# Substitutions in a nanobody designed against the bacterial ribosomal silencing factor RsfS

Target, RsfS: MNLTLRDTLAVIAEAVSDKKGTEPVFLDLRGVVDYLDVICITSGETSLQNRAVADRVVERLKNCDIIPLSLQGYEDGSWILLDYGAFVVHVMLPELRSFYRLEELWSEGRLITV

Starting nanobody (the binder), numbered sequentially along the chain: QVQLQESGGGLVQAGGSLRLSCKASGIISSDYVMTWYRQAPGKERELVALIMITGRKNTVDSVKGRFTISRDNVQNTVYLEMNNLKPEDTAVYYCNALRLENLAEYWGQGTQVTVSS

None of these binders was made or assayed, so all structures and effects on binding are predictions.

## N58F

The CDR2 mutant N58F was a poorer predicted binder than the starting design. Neither could be placed reliably on the target, so no contact explained the effect of exchanging a small amide for an aromatic ring.

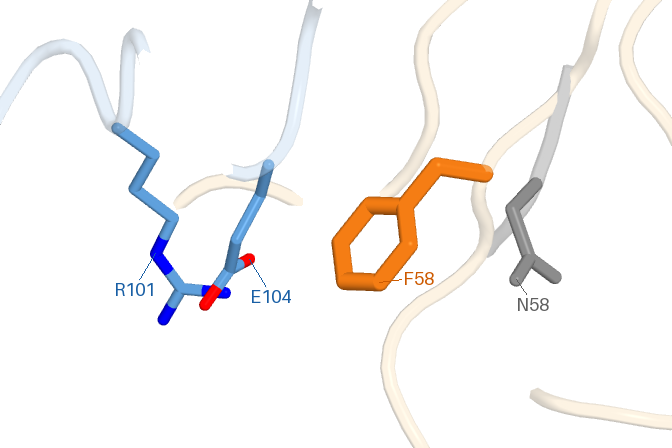
N58F near target R101 and E104, with the old binder overlaid on the new pose (old side chain gray, new orange, target residues blue). Only one of the repeated predictions is pictured each time, with dashes for its possible hydrogen bonds; the description keeps to bonds found in a majority of the models.

## T35Y

T35Y, in CDR1, also gave a poorer predicted binder. Tyrosine is much bulkier than threonine, but the binding mode was uncertain with either, and the cause remained unclear.

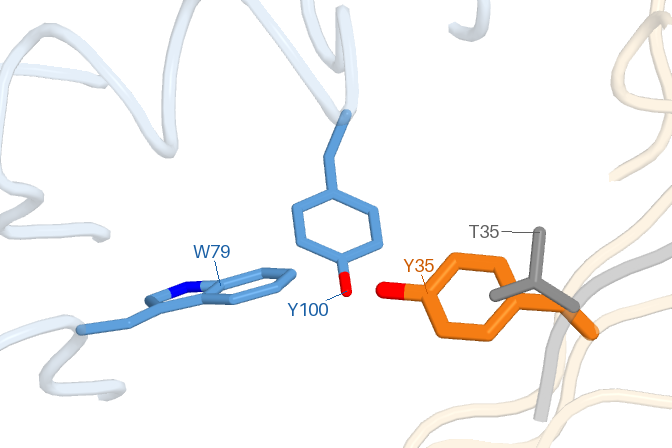
T35Y with target W79 and Y100.

## N58L

With N58L in CDR2, the nanobody was a poorer predicted binder than the start. Like phenylalanine, this aliphatic replacement for asparagine failed to establish a definite orientation on the target.

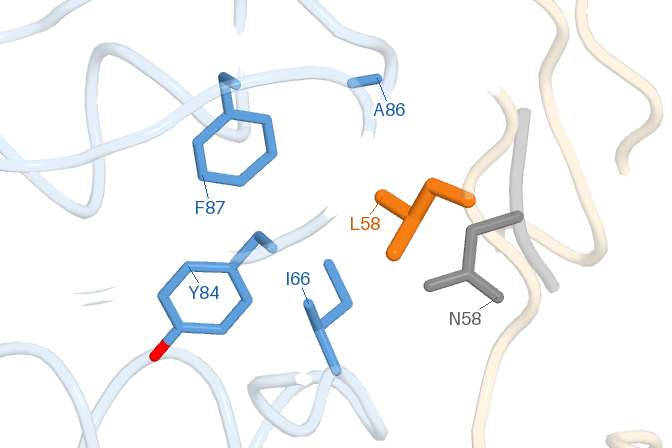
N58L near target I66, Y84, A86 and F87, with the old binder overlaid on the new pose.

## K57M

The CDR2 mutant K57M was about as good a predicted binder as the start and was not kept. It removed a positive charge while preserving a long, flexible side chain, and the interface stayed unresolved.

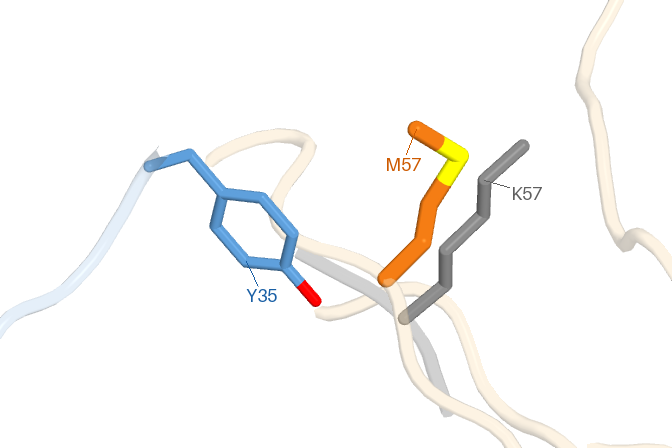
K57M with target Y35.

## N96K

A poorer predicted binder resulted from N96K, at the base of CDR3. The substitution added length and positive charge, but without a dependable model of the complex, neither could be blamed.

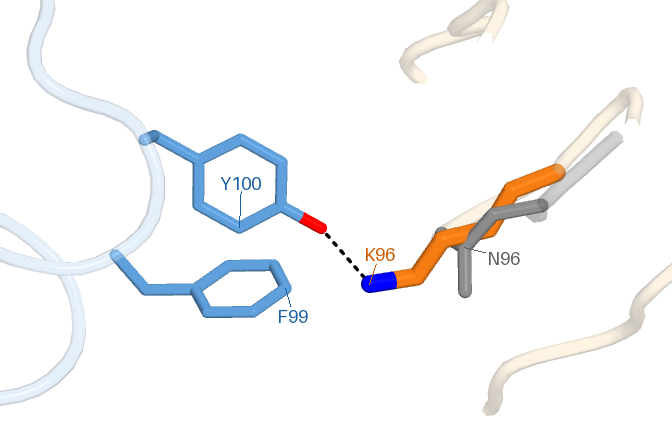
N96K with target F99 and Y100.

## V33M

V33M, in CDR1, was likewise a poorer predicted binder. A compact, branched side chain became a longer, flexible one, and neither had trustworthy contacts to interpret.

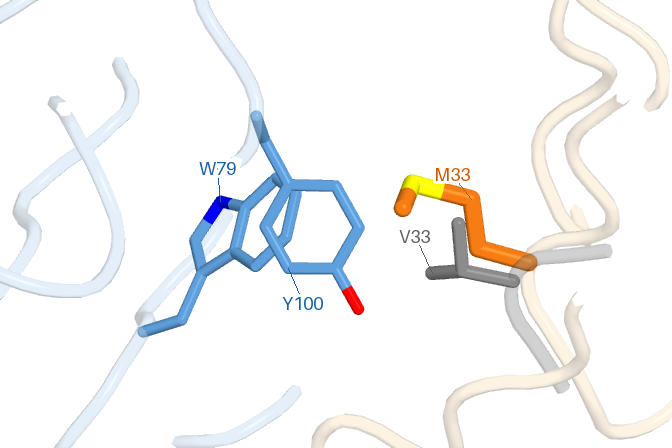
V33M with target W79 and Y100.

## E105Q

The CDR3 substitution E105Q yielded an essentially equivalent predicted binder, and the starting design was retained. Replacing the acid with its neutral amide left the nanobody's placement in doubt.

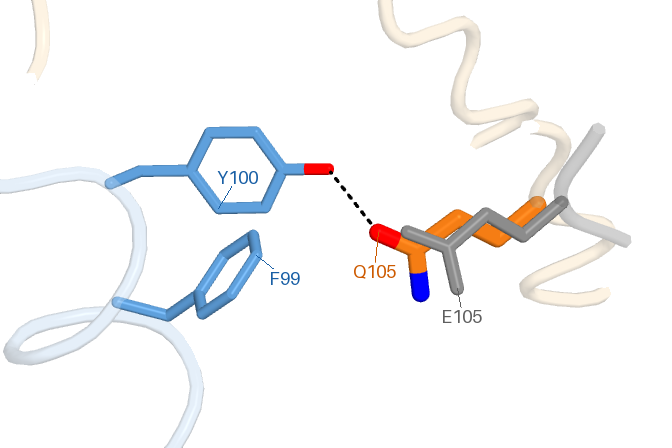
E105Q with target F99 and Y100.

## L103M

L103M, in CDR3, produced a better predicted binder and became the best design so far. The complex now adopted a credible arrangement, with binder M103 resting against target S78 and the helical residue L96. The unbranched, flexible methionine may have fitted this partly hydrophobic surface more readily, although leucine had no reliable contacts for comparison.

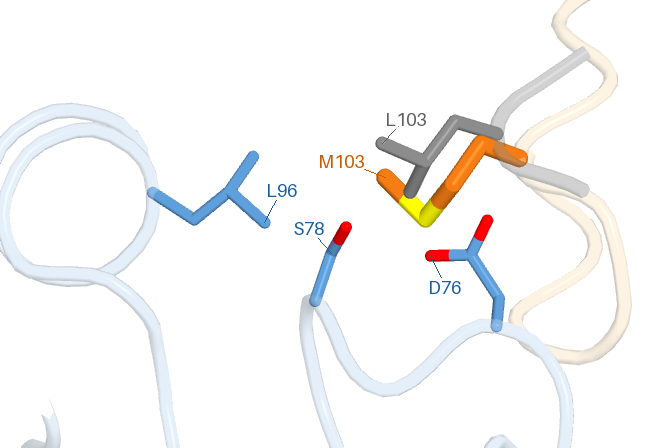
L103M with target D76, S78 and L96.

## T59Y

Added to the L103M design, the CDR2 substitution T59Y made a poorer predicted binder. Binder T59 had only grazed target L105, and with tyrosine the binding mode became uncertain again. The large ring may have been hard to accommodate there.

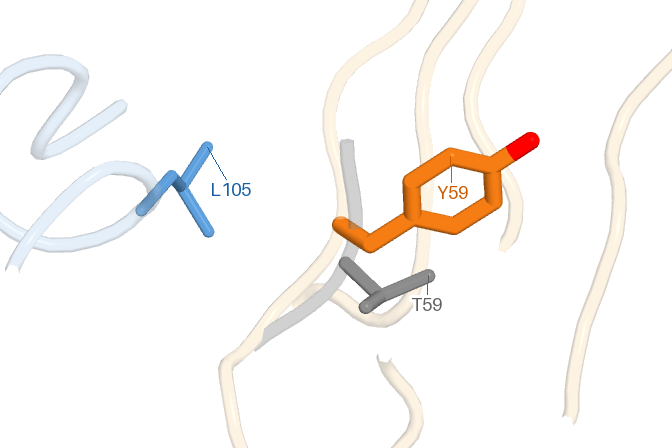
T59Y with target L105.

## E101W

The CDR3 mutant E101W was a far poorer predicted binder than the best design so far. Binder E101 had hydrogen-bonded to the backbone of G73 in a target loop, whereas the mutant had no well-defined placement. Tryptophan cannot accept a hydrogen bond as a carboxylate does, so the loss of this anchor, the added bulk or both were plausible causes.

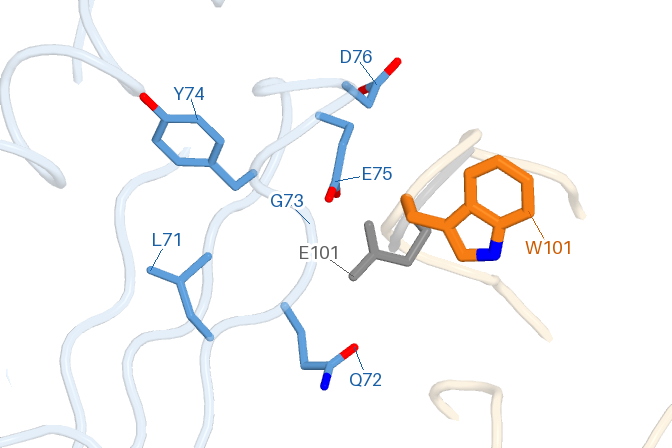
E101W with target L71, Q72, G73, Y74, E75 and D76.

## T59L

T59L, in CDR2, gave a poorer predicted binder. Leucine, like threonine, made only marginal contact with target L105, so the contacts did not explain the decline. Together with T59Y, this suggested that a larger, more hydrophobic residue had little to offer here.

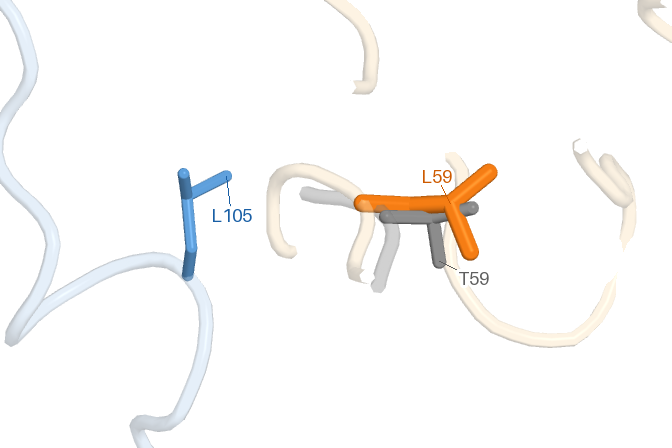
T59L with target L105.

## N58E

The nanobody carrying N58E in CDR2 was a poorer predicted binder than the L103M design. In that design, binder N58 hydrogen-bonded to the backbone of target L105 and lay against target W106. With glutamate, the complex could no longer be modelled with confidence. Its extra length or its charge may have been unsuitable so close to the target backbone.

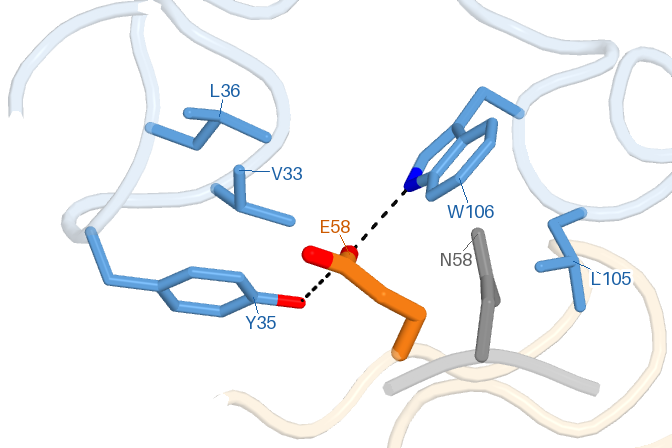
N58E with target V33, Y35, L36, L105 and W106.

## L50Y

L50Y, in CDR2, was also a poorer predicted binder. Binder L50 had made nonpolar contact with target L105 and W106. Tyrosine kept the L105 contact, lost W106, and met target E104, hydrogen-bonding to its backbone. The nanobody also sat differently on the target, suggesting that the ring did not fit the space leucine had occupied and that the new bond was insufficient compensation.

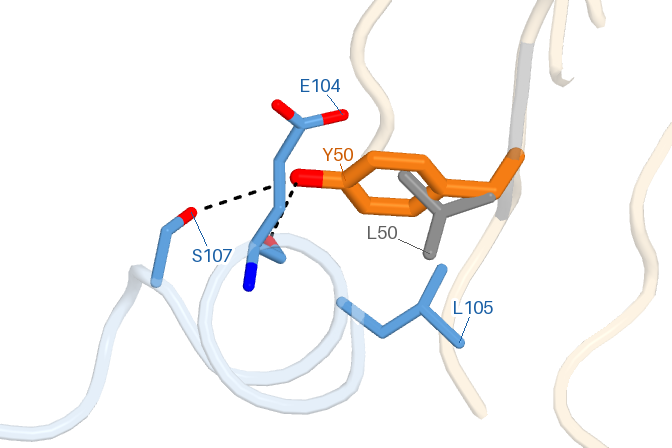
L50Y near target E104, L105 and S107, with the old binder overlaid on the new pose.

## L100R

A far poorer predicted binder came from the CDR3 substitution L100R. Binder L100 had leaned on W79 in a target strand, and arginine left the nanobody without a convincing orientation. A long, charged side chain was probably ill suited to this hydrophobic contact.

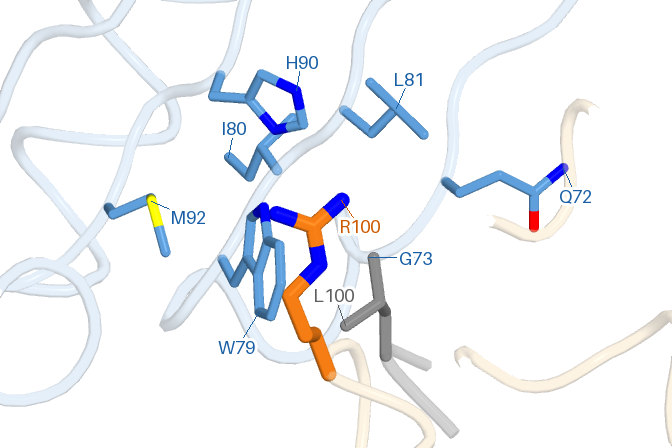
L100R, overlaid on the earlier design's pose, with target Q72, G73, W79, I80, L81, H90 and M92.

## N58G

The CDR2 mutant N58G was a far better predicted binder and was carried forward alongside L103M. Glycine gave up asparagine's hydrogen bond to the target L105 backbone and only brushed target L105 and W106. The gains lay elsewhere: binder L47 met target Y100, binder V60 met target E104, and binder D61 formed a backbone hydrogen bond with that same glutamate.

Removing the side chain may have let the neighboring framework settle closer to the target helices, or allowed a more favorable backbone conformation. Either would fit the poorer results with phenylalanine, leucine and glutamate at this position.

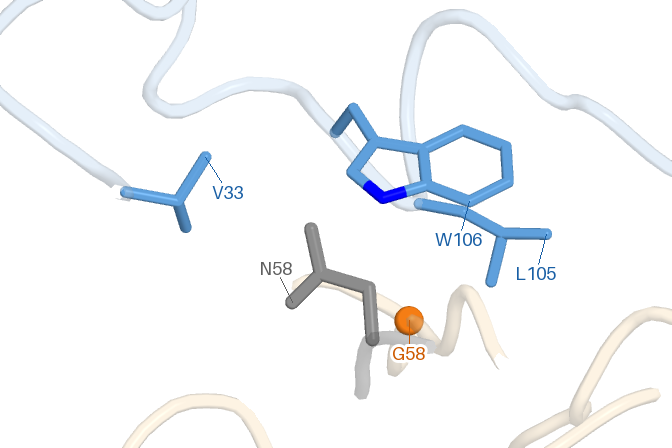
N58G with target V33, L105 and W106.

## L100W

In the L103M/N58G background, L100W in CDR3 made a far poorer predicted binder. Leucine's contact with target W79 gave way to an ill-defined complex. Since both arginine and the hydrophobic tryptophan fared badly, the site probably selected for size and shape, and charge alone could not account for both results.

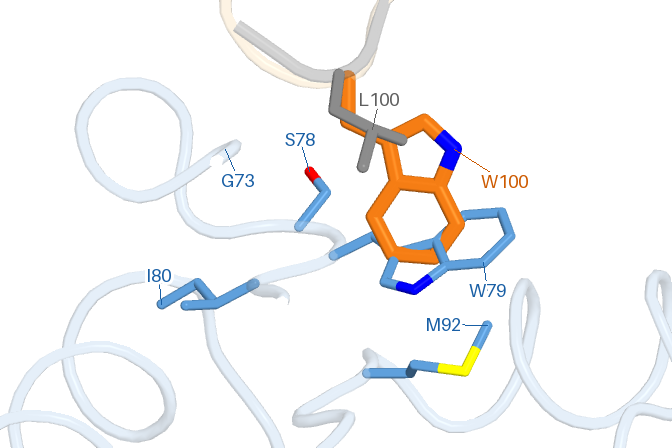
L100W, overlaid on the earlier design's pose, with target G73, S78, W79, I80 and M92.

## K57S

K57S, in CDR2, gave a better predicted binder and joined L103M/N58G in the best design so far. The backbone hydrogen bond between binder position 57 and target W106 persisted, and binder L50 gained contact with target Y100. Methionine had made little difference here, albeit in the starting design, so shortening the side chain may have mattered more than removing its charge, perhaps by letting CDR2 seat more snugly.

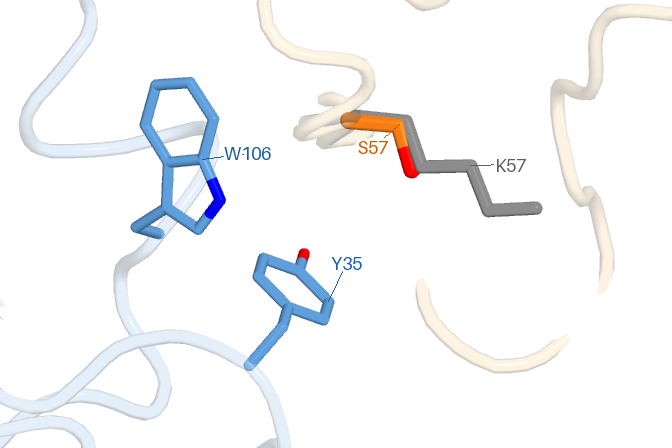
K57S with target Y35 and W106.

## R56L

With R56L in CDR2, the nanobody was a better predicted binder than L103M/N58G/K57S, and the substitution was kept. Binder R56 had formed a salt bridge with target D83 and a hydrogen bond to the target G85 backbone, while lying against target Y35, L36 and V88. Leucine lost the polar bonds and the V88 contact, retained Y35 and L36, and added target L29, I39 and W106. Filling this largely hydrophobic site with a nonpolar side chain apparently outweighed the salt bridge, perhaps because partly burying arginine's charge had been costly.

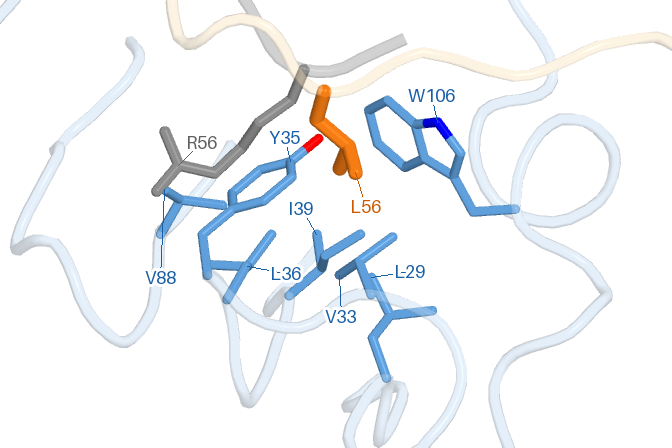
R56L with target L29, V33, Y35, L36, I39, V88 and W106.

## The resulting design and the preferences of RsfS

The best design overall, R56L/K57S/N58G/L103M, was a far better predicted binder than the start and had a confidently modelled interface.

Its sequence was: QVQLQESGGGLVQAGGSLRLSCKASGIISSDYVMTWYRQAPGKERELVALIMITGLSGTVDSVKGRFTISRDNVQNTVYLEMNNLKPEDTAVYYCNALRLENMAEYWGQGTQVTVSS

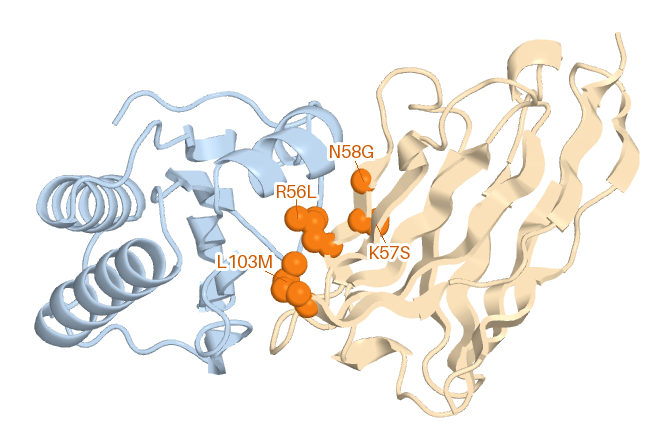
The final complex, with the target pale blue, the binder pale orange and the side chains that differ from the start as orange spheres.

The predictions favored moderately sized nonpolar side chains against the target's hydrophobic surfaces. Binder L56 occupied the site formed by target L29, Y35, L36, I39 and W106. Binder M52, L98 and L100 gathered around target W79, with M52 also reaching target H90 and W106. Along the target helices, binder L47 and L50 covered Y100 and L105, binder Y37 met F99, and binder M103 met L96 as well as the loop residue D76.

Small residues were favored at binder positions 57 to 59, where serine, glycine and threonine accompanied backbone hydrogen bonds from S57 to target W106 and from T59 to target L105. Other polar contacts flanked the nonpolar ones. Binder E101 bonded to the target G73 backbone and binder D61 to target E104 and S107, despite the like charge of E104. Binder K64 bonded to the backbone of target E104 and L105 and formed a salt bridge with target E108. The roles of Y37, L47, M52, D61, K64 and L98 rested on the model alone, since these binder residues were never varied.

The predictions disfavored larger replacements at binder positions 50, 58 and 59, and most strongly arginine or tryptophan at 100 and tryptophan at 101. Overall, they favored close fit over added bulk, even at the cost of a hydrogen bond or salt bridge.